The target was small ribosomal subunit protein bS20.

Target sequence: MANSKSALKRIRTSERNRLRNKSYKSAVRTLMKKYLQAVEEYAASPTPENKAVVDQRMSAAYSKIDKAVKRSVLHRNNGARKKARLAKALQQVASAS

Starting minibinder sequence: SELERLRRALRETKAERRRLEAMEKAATAAGEPDSVAESYDEQQVFLIMTAAELEEQIRLLEQ

Predicted structure:
């Protein structure tokens, strides 16, 4: 080993990156669920207030998915599939009013 | 009635979603691999989408 302090630093950096990637994945899952719950509430009660929550949560989920793809936490195809699923959920319960 | 059937299905869907959420939290607390939590999340997503469809159907029948 040419430099044990350098090797230890690389191990700590690798572990920090692993934990950061796990955090990104967890946040994406949480934001997707929050958005879909807002869509369910909008389906039950299609008010402007409930639609505003849907729009806000869609923005948050899309932004986090995009960041996760940019950081290579998610493959681009996986990110696109997740966004398509979110859009489909809203289209399926689009207000009949 | 169809409305009663839909309301029962909605309650059951929400109950199962809550059970899966508890299982996800337990798996995370036990330190299980991320793939286990992802499986529970996927099932929860499916049930949330099902609940949204049931909510809309109930609302339309109640109009």
């Amino acid at each position: 080993m040419a430099n044990s302090k350098s090797a230890l630093k690389r191990i700590r950096t690798s572990e920090r990156n692993r934990l950061r990637n796990k955090s990104y994945k967890s946040a994406v899952r949480t934001l997707m669920k929050k958005y879909l719950q807002a869509v369910e509430e909008y389906a039950a009660s299609p008010t402007p207030e409930n639609k505003a929550v849907v729009d806000q949560r869609m923005s948050a989920a899309y932004s986090k998915i995009d960041k996760a793809v940019k950081r290579s936490v998610l493959h681009r195809n996986n990110g696109a599939r997740k966004k398509a699923r979110l859009a489909k959920a809203l289209q399926q319960v689009a207000s009949a009013s | 009635s169809e409305l009663e059937r839909l309301r029962r299905a909605l309650r059951e869907t929400k109950a199962e979603r809550r059970r899966l959420e508890a299982m996800e939290k337990a798996a995370t607390a036990a330190g299980e691999p991320d793939s286990v939590a992802e499986s529970y999340d996927e099932q929860q997503v499916f049930l949330i989408m099902t609940a949204a469809e049931l909510e809309e159907q109930i609302r339309l029948l109640e109009q």

However plausible they look, all structures and binding effects here were computed, not measured.

## Mutant 1: E38D

Binder Glu38, on helix 2, rested against target Arg29. When it came to E38D, predicted binding got far worse than for the starting design, which remained the reference (the best design so far). The mutant could not be placed reliably on the target. Aspartate keeps the charge but is one carbon shorter, so reach or helix stability may have mattered.

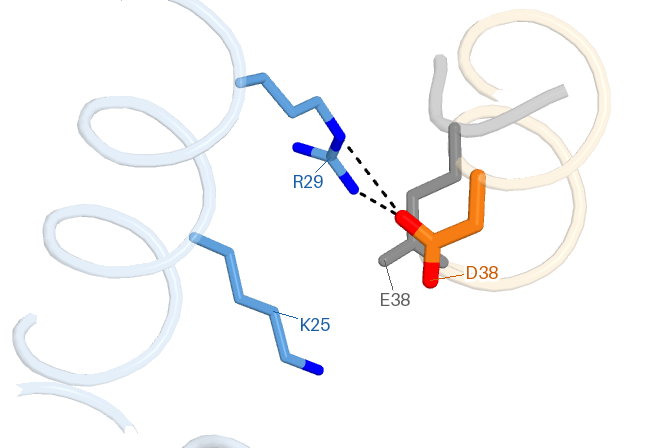
E38D beside target Lys25 and Arg29, with the old side chain gray, the new one orange and target residues blue. These views use one predicted model apiece and draw its polar contacts as dashes; the text counts only contacts that most of the models share.

## Mutant 2: L10S

Binder Leu10, on helix 1, only grazed target Glu40. Set against the reference, L10S was inferior in predicted binding and was dropped. No dependable pose emerged. So faint a contact hardly explained the loss; serine may instead have weakened the packing between the binder's helices.

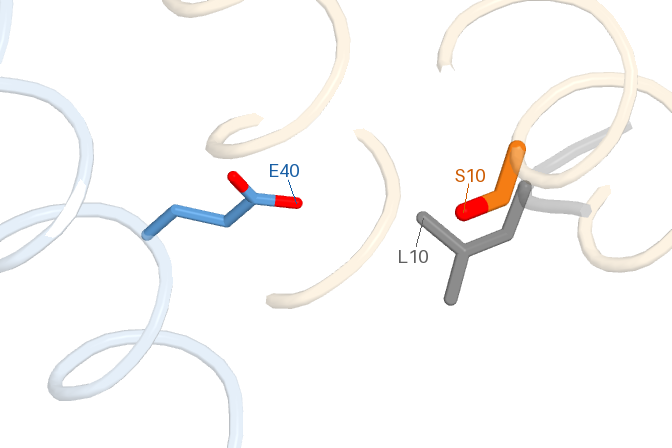
L10S near target Glu40.

## Mutant 3: T28D

Binder Thr28, on helix 1, had no consistent contact with the target. T28D was predicted to strengthen binding and became the reference. The new aspartate formed a salt bridge with target Arg29, suggesting that added negative charge suited this basic stretch of the target.

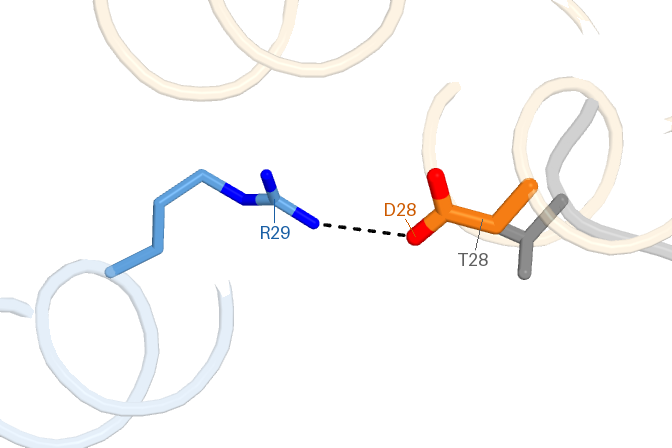
T28D with target Arg29.

## Mutant 4: D28R/E38Q

Binder Asp28 paired with target Arg29, while binder Glu38 now only brushed target Lys25 and Arg29. With D28R/E38Q, modelled binding got much worse. No clear binding mode remained. Removing two acids and adding a base probably spoiled the charge match, though neither replacement was tested alone.

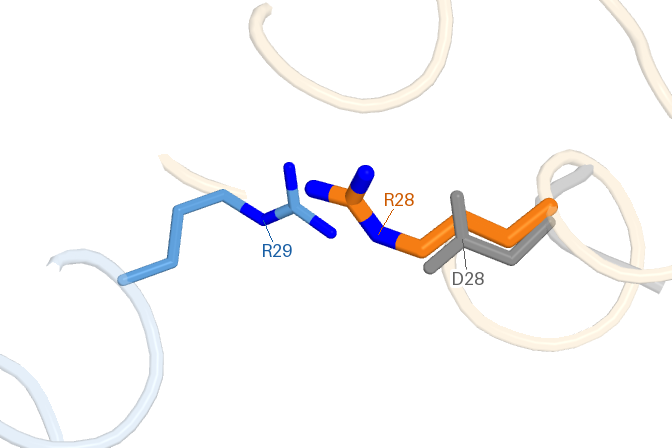
D28R overlaid on the reference pose, with target Arg29.

## Mutant 5: D41Q/R59Q

On helix 2, binder Asp41 lay against target Arg29 and formed a salt bridge with Lys33. Binder Arg59 hydrogen-bonded to the backbone of target Ala43 and leaned on Pro46. Compared with the reference, D41Q/R59Q was far inferior in computed binding. Its placement was uncertain. Neutral glutamine can neither form a salt bridge nor reach as far as arginine, and either loss could have been responsible.

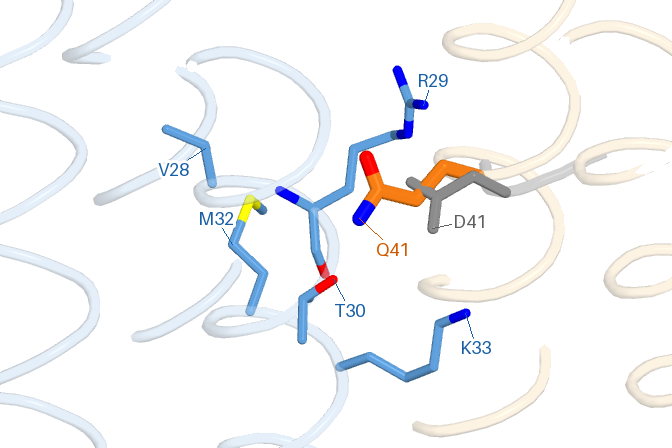
D41Q with target Arg29, Met32 and Lys33.

## Mutant 6: V45W

Binder Val45, midway along helix 2, nestled against target Leu36 and Arg85. Our calculations predicted that V45W would weaken binding sharply. They gave no trustworthy complex, plausibly because tryptophan was too bulky for this central position.

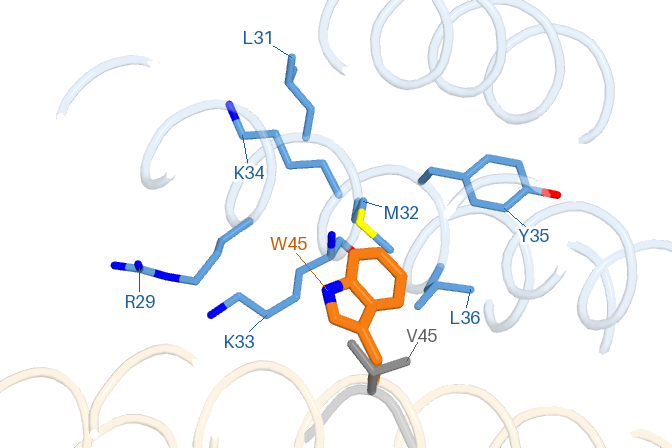
V45W overlaid on the reference pose, near target Met32, Lys33 and Leu36.

## Mutant 7: R17S/E56W

Binder Arg17, on helix 1, skimmed target Gln37, and binder Glu56, late in helix 2, lay against target Val93. For R17S/E56W, expected binding got far worse. The new contacts could not be assigned. Tryptophan may have crowded the target, or losing a positive charge near target Glu40 may have hurt.

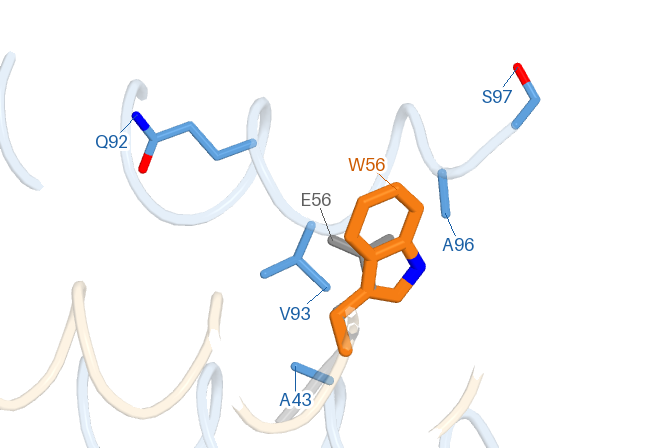
E56W overlaid on the reference pose, near target Gln92, Val93 and Ala96.

## Mutant 8: A52N/R59L

Binder Ala52 sat against target Glu40, while binder Arg59 met the target's Ala43 backbone and Pro46. Against the reference, A52N/R59L was much poorer in predicted binding. It lacked a convincing pose. Asparagine needs more room than alanine, and a leucine side chain cannot donate a hydrogen bond, so both were possible causes.

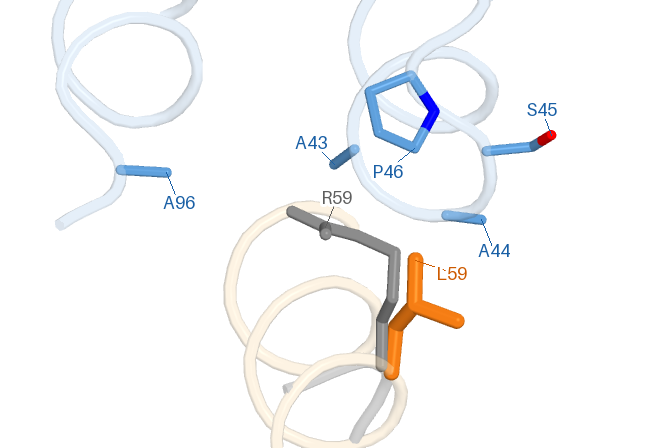
R59L overlaid on the reference pose, near target Ala43 and Pro46.

## Mutant 9: K14N/D34Y

Binder Lys14, on helix 1, formed a salt bridge with target Glu40, as did binder Asp34, early in helix 2, with target Lys22. K14N/D34Y was predicted to weaken binding greatly. The complex was poorly defined. Each replacement removed a charge that complemented the target, a likely cost that could not be divided between them.

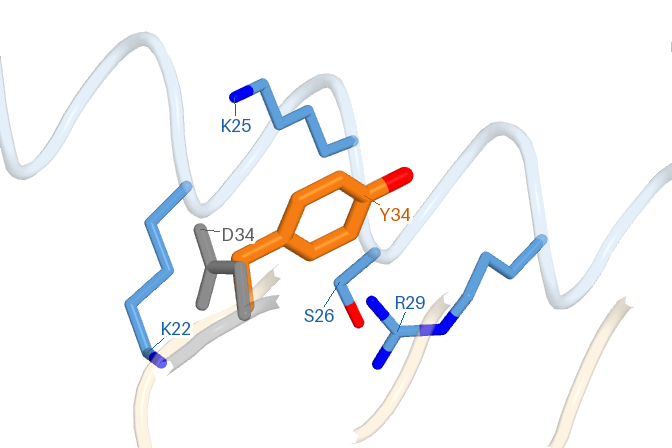
D34Y overlaid on the reference pose, near target Lys22, Lys25 and Arg29.

## Mutant 10: E42D/R59K

Binder Glu42 made marginal contact with target Arg85, and binder Arg59 engaged target Ala43 and Pro46. When it came to E42D/R59K, modelled binding fell steeply. No reliable arrangement was found. Both charges were preserved, which suggested that side-chain length or shape mattered at one or both positions.

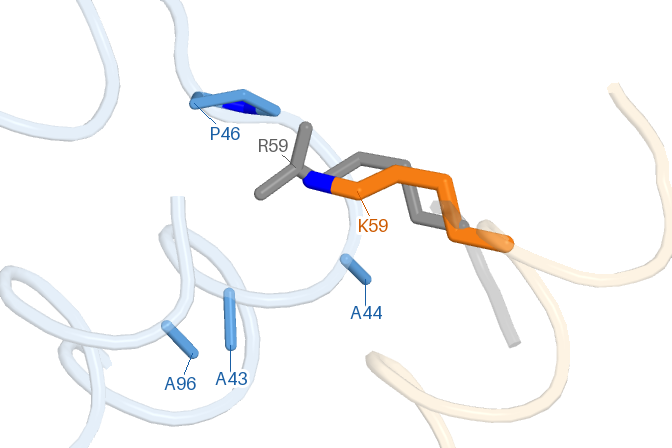
R59K with target Ala43, Ala44 and Pro46.

## Mutant 11: A37V

Binder Ala37, on helix 2, lightly touched target Arg29. Set against the reference, A37V was superior in predicted binding and was carried forward with T28D. Valine also only grazed Arg29, and binder Asp28 lost its salt bridge to that residue. The contacts did not explain the gain.

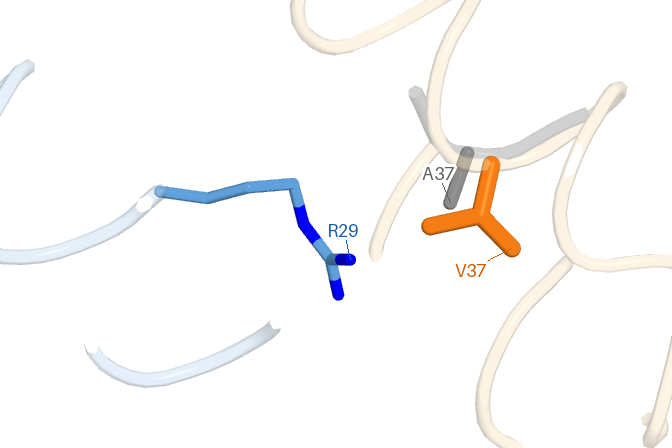
A37V beside target Arg29.

## Mutant 12: V45W

In the new reference, binder Val45 still fitted against target Leu36 and Arg85. V45W was again predicted to weaken binding severely. As before, there was no credible pose, consistent with too little room for a large ring on either background.

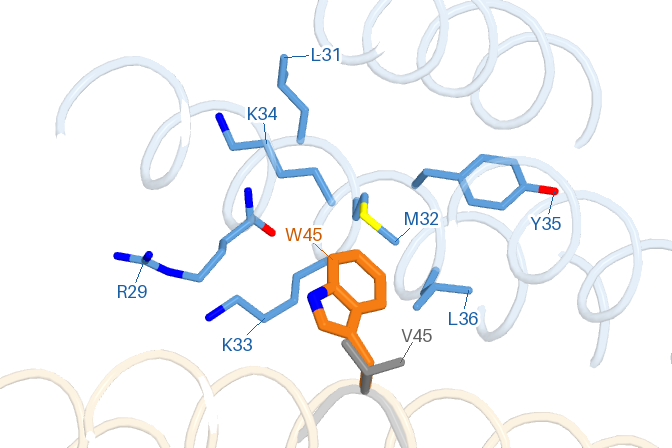
V45W overlaid on the reference pose, with target Met32, Lys33 and Leu36.

## Mutant 13: F46E

Binder Phe46, on helix 2, made no lasting target contact. With F46E, predicted binding stayed about where it was, and the reference was kept. The glutamate formed a salt bridge with target Arg85. This may have added little because exposed charges already interact well with water.

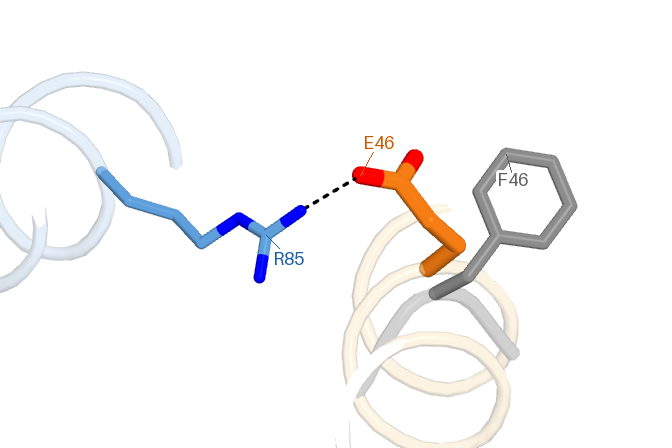
F46E with target Arg85.

## Mutant 14: F46E/E56L

Binder Phe46 had no regular partner on the target, while binder Glu56 lay against target Val93 and Ala96. F46E/E56L surpassed the reference in computed binding, and both replacements were adopted. Binder Glu46 again paired with target Arg85, and binder Leu56 rested on target Ala96. Since F46E alone had made little difference, E56L probably supplied the gain, alone or in concert with it. Leucine may have suited this nonpolar patch better than a charged side chain.

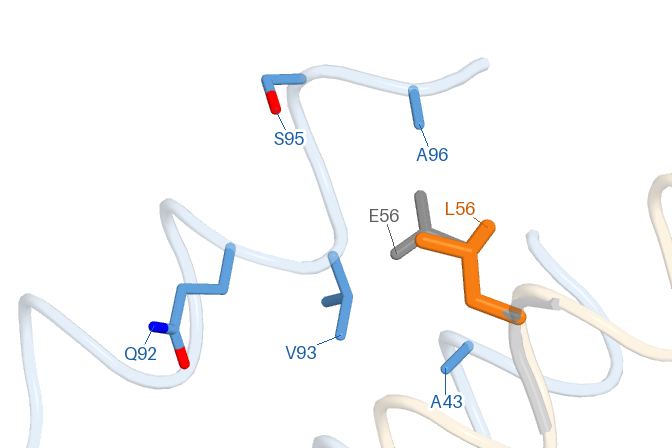
E56L near target Val93 and Ala96.

## Mutant 15: A52R/L56I

Binder Ala52 and Leu56 contacted target Glu40 and Ala96, respectively. In our calculations, A52R/L56I was predicted to weaken binding drastically. The binder's position was unresolved. Although arginine could in principle pair with target Glu40, it may not have fitted where alanine had. Isoleucine, less suited to helices than leucine, could also have contributed.

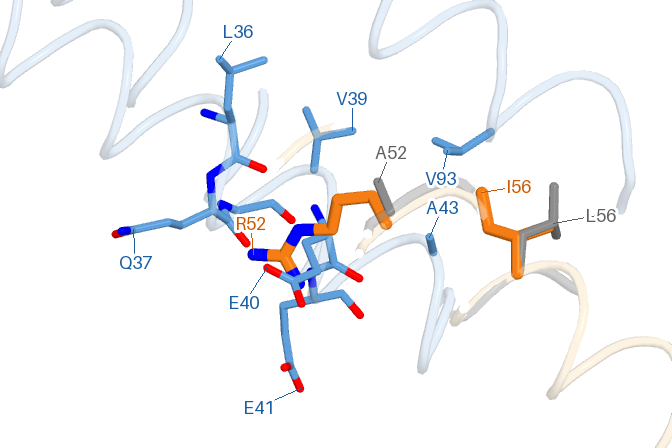
A52R/L56I overlaid on the reference pose, near target Glu40, Ala43 and Val93.

## Mutant 16: E46P/I48F

Binder Glu46 paired with target Arg85, and binder Ile48 lay across target Lys33, Leu36 and Gln37. For E46P/I48F, expected binding hardly moved, and neither replacement was kept.

Phenylalanine retained isoleucine's partners, while proline made no stable contact. Binder Glu38 and Glu42 gained salt bridges with target Arg29 and Lys82, respectively, but binder Gln44, Met49 and Glu55 lost their packing against target Lys33, Leu36 and Glu40. These shifts may have cancelled out, despite proline's tendency to disrupt helices.

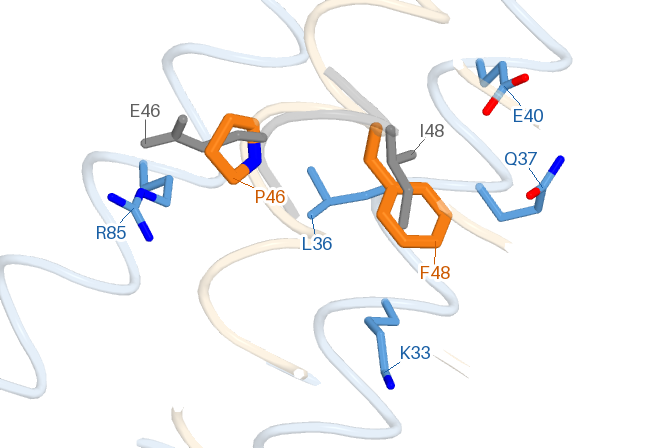
E46P/I48F with target Lys33, Leu36, Gln37 and Arg85.

## Mutant 17: L56F

Binder Leu56 rested on target Ala96. In modelled binding, L56F was essentially indistinguishable from the reference, which stood. The ring contacted target Val93 instead, and binder Glu55 no longer lay against target Glu40. This patch apparently accepted either hydrophobic side chain.

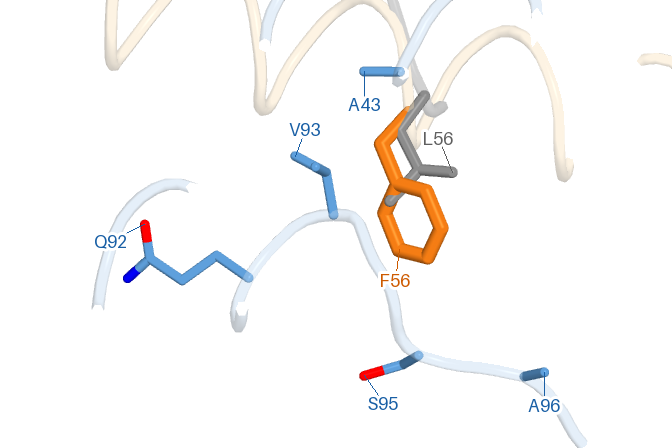
L56F near target Val93 and Ala96.

## Mutant 18: R17H/A52Y

Binder Arg17 formed a salt bridge with target Glu40, which binder Ala52 also touched. R17H/A52Y was predicted to weaken binding greatly. No well-defined complex resulted. Mostly neutral histidine could have lost the salt bridge, and tyrosine could have clashed. Every enlargement of Ala52 had fared badly, but always alongside another replacement.

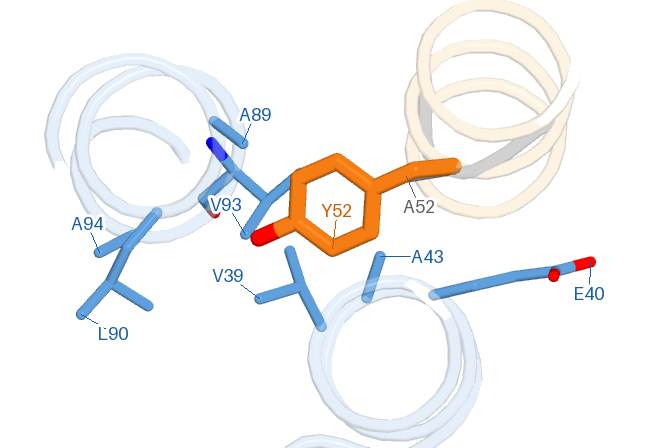
A52Y overlaid on the reference pose, near target Val39, Glu40 and Val93.

## Mutant 19: E55A

Binder Glu55 touched target Ala43, Ala44 and Glu40, bringing two negative charges close together. When it came to E55A, predicted binding stayed roughly level, and the reference was retained. Alanine kept the contacts with both target alanines, but binder Arg17 lost its salt bridge to target Glu40. Any relief from repulsion may have been offset by lost contacts.

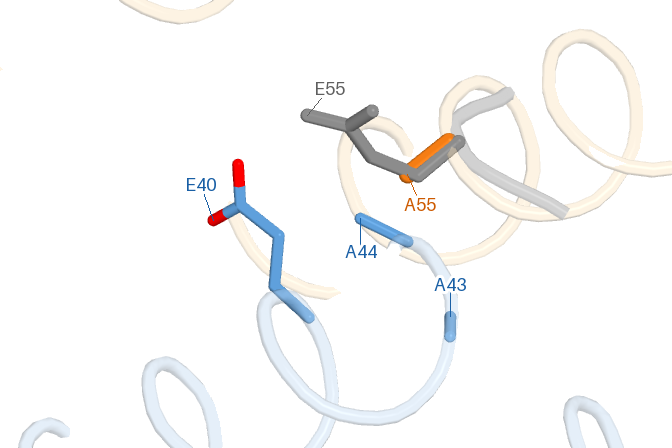
E55A with target Glu40, Ala43 and Ala44.

## Overall best design

The best of the series was mutant 14, carrying T28D/A37V/F46E/E56L. Its predicted binding was far better than the starting design's, and its interface was modelled with confidence.

Final sequence: SELERLRRALRETKAERRRLEAMEKAADAAGEPDSVVESYDEQQVELIMTAAELELQIRLLEQ

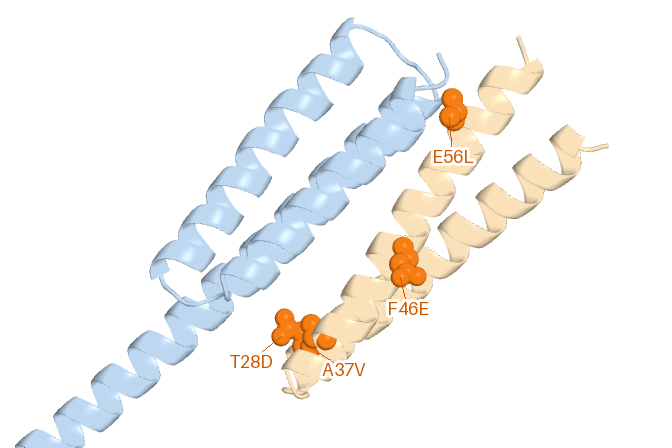
The final complex, with the target pale blue, the binder pale orange and side chains that differ from the start as orange spheres.

## What the target wanted from a binder

The predictions favored acidic side chains facing the target's basic residues. In the final model, binder Glu24 paired with target Arg29 and Lys33, and binder Asp28, Asp34 and Asp41 with target Lys22, Lys25 and Lys33, respectively. Partners shifted between designs, suggesting that the broad charge match mattered more than any one pair. Binder Glu42 and Glu46 both reached target Arg85, although Glu46 appeared dispensable. The target's acidic Glu40 was met by basic binder Lys14 and Arg17.

Binder helix 2 carried the packing. The favored pattern was a compact Val45 with hydrophobic Ile48 and Met49 around target Leu36, small Ala51 and Ala52 against target Glu40, and leucine or phenylalanine at position 56 by target Val93 and Ala96. At the far end, binder Arg59 supplied a hydrogen bond to the target's Ala43 backbone.

The predictions most directly disfavored tryptophan at binder position 45, aspartate at 38 and serine at 10. Enlarging Ala52, replacing Arg59 and removing the binder's charges at 14, 17, 28, 34 or 41 also looked best avoided, though that evidence came only from double mutants.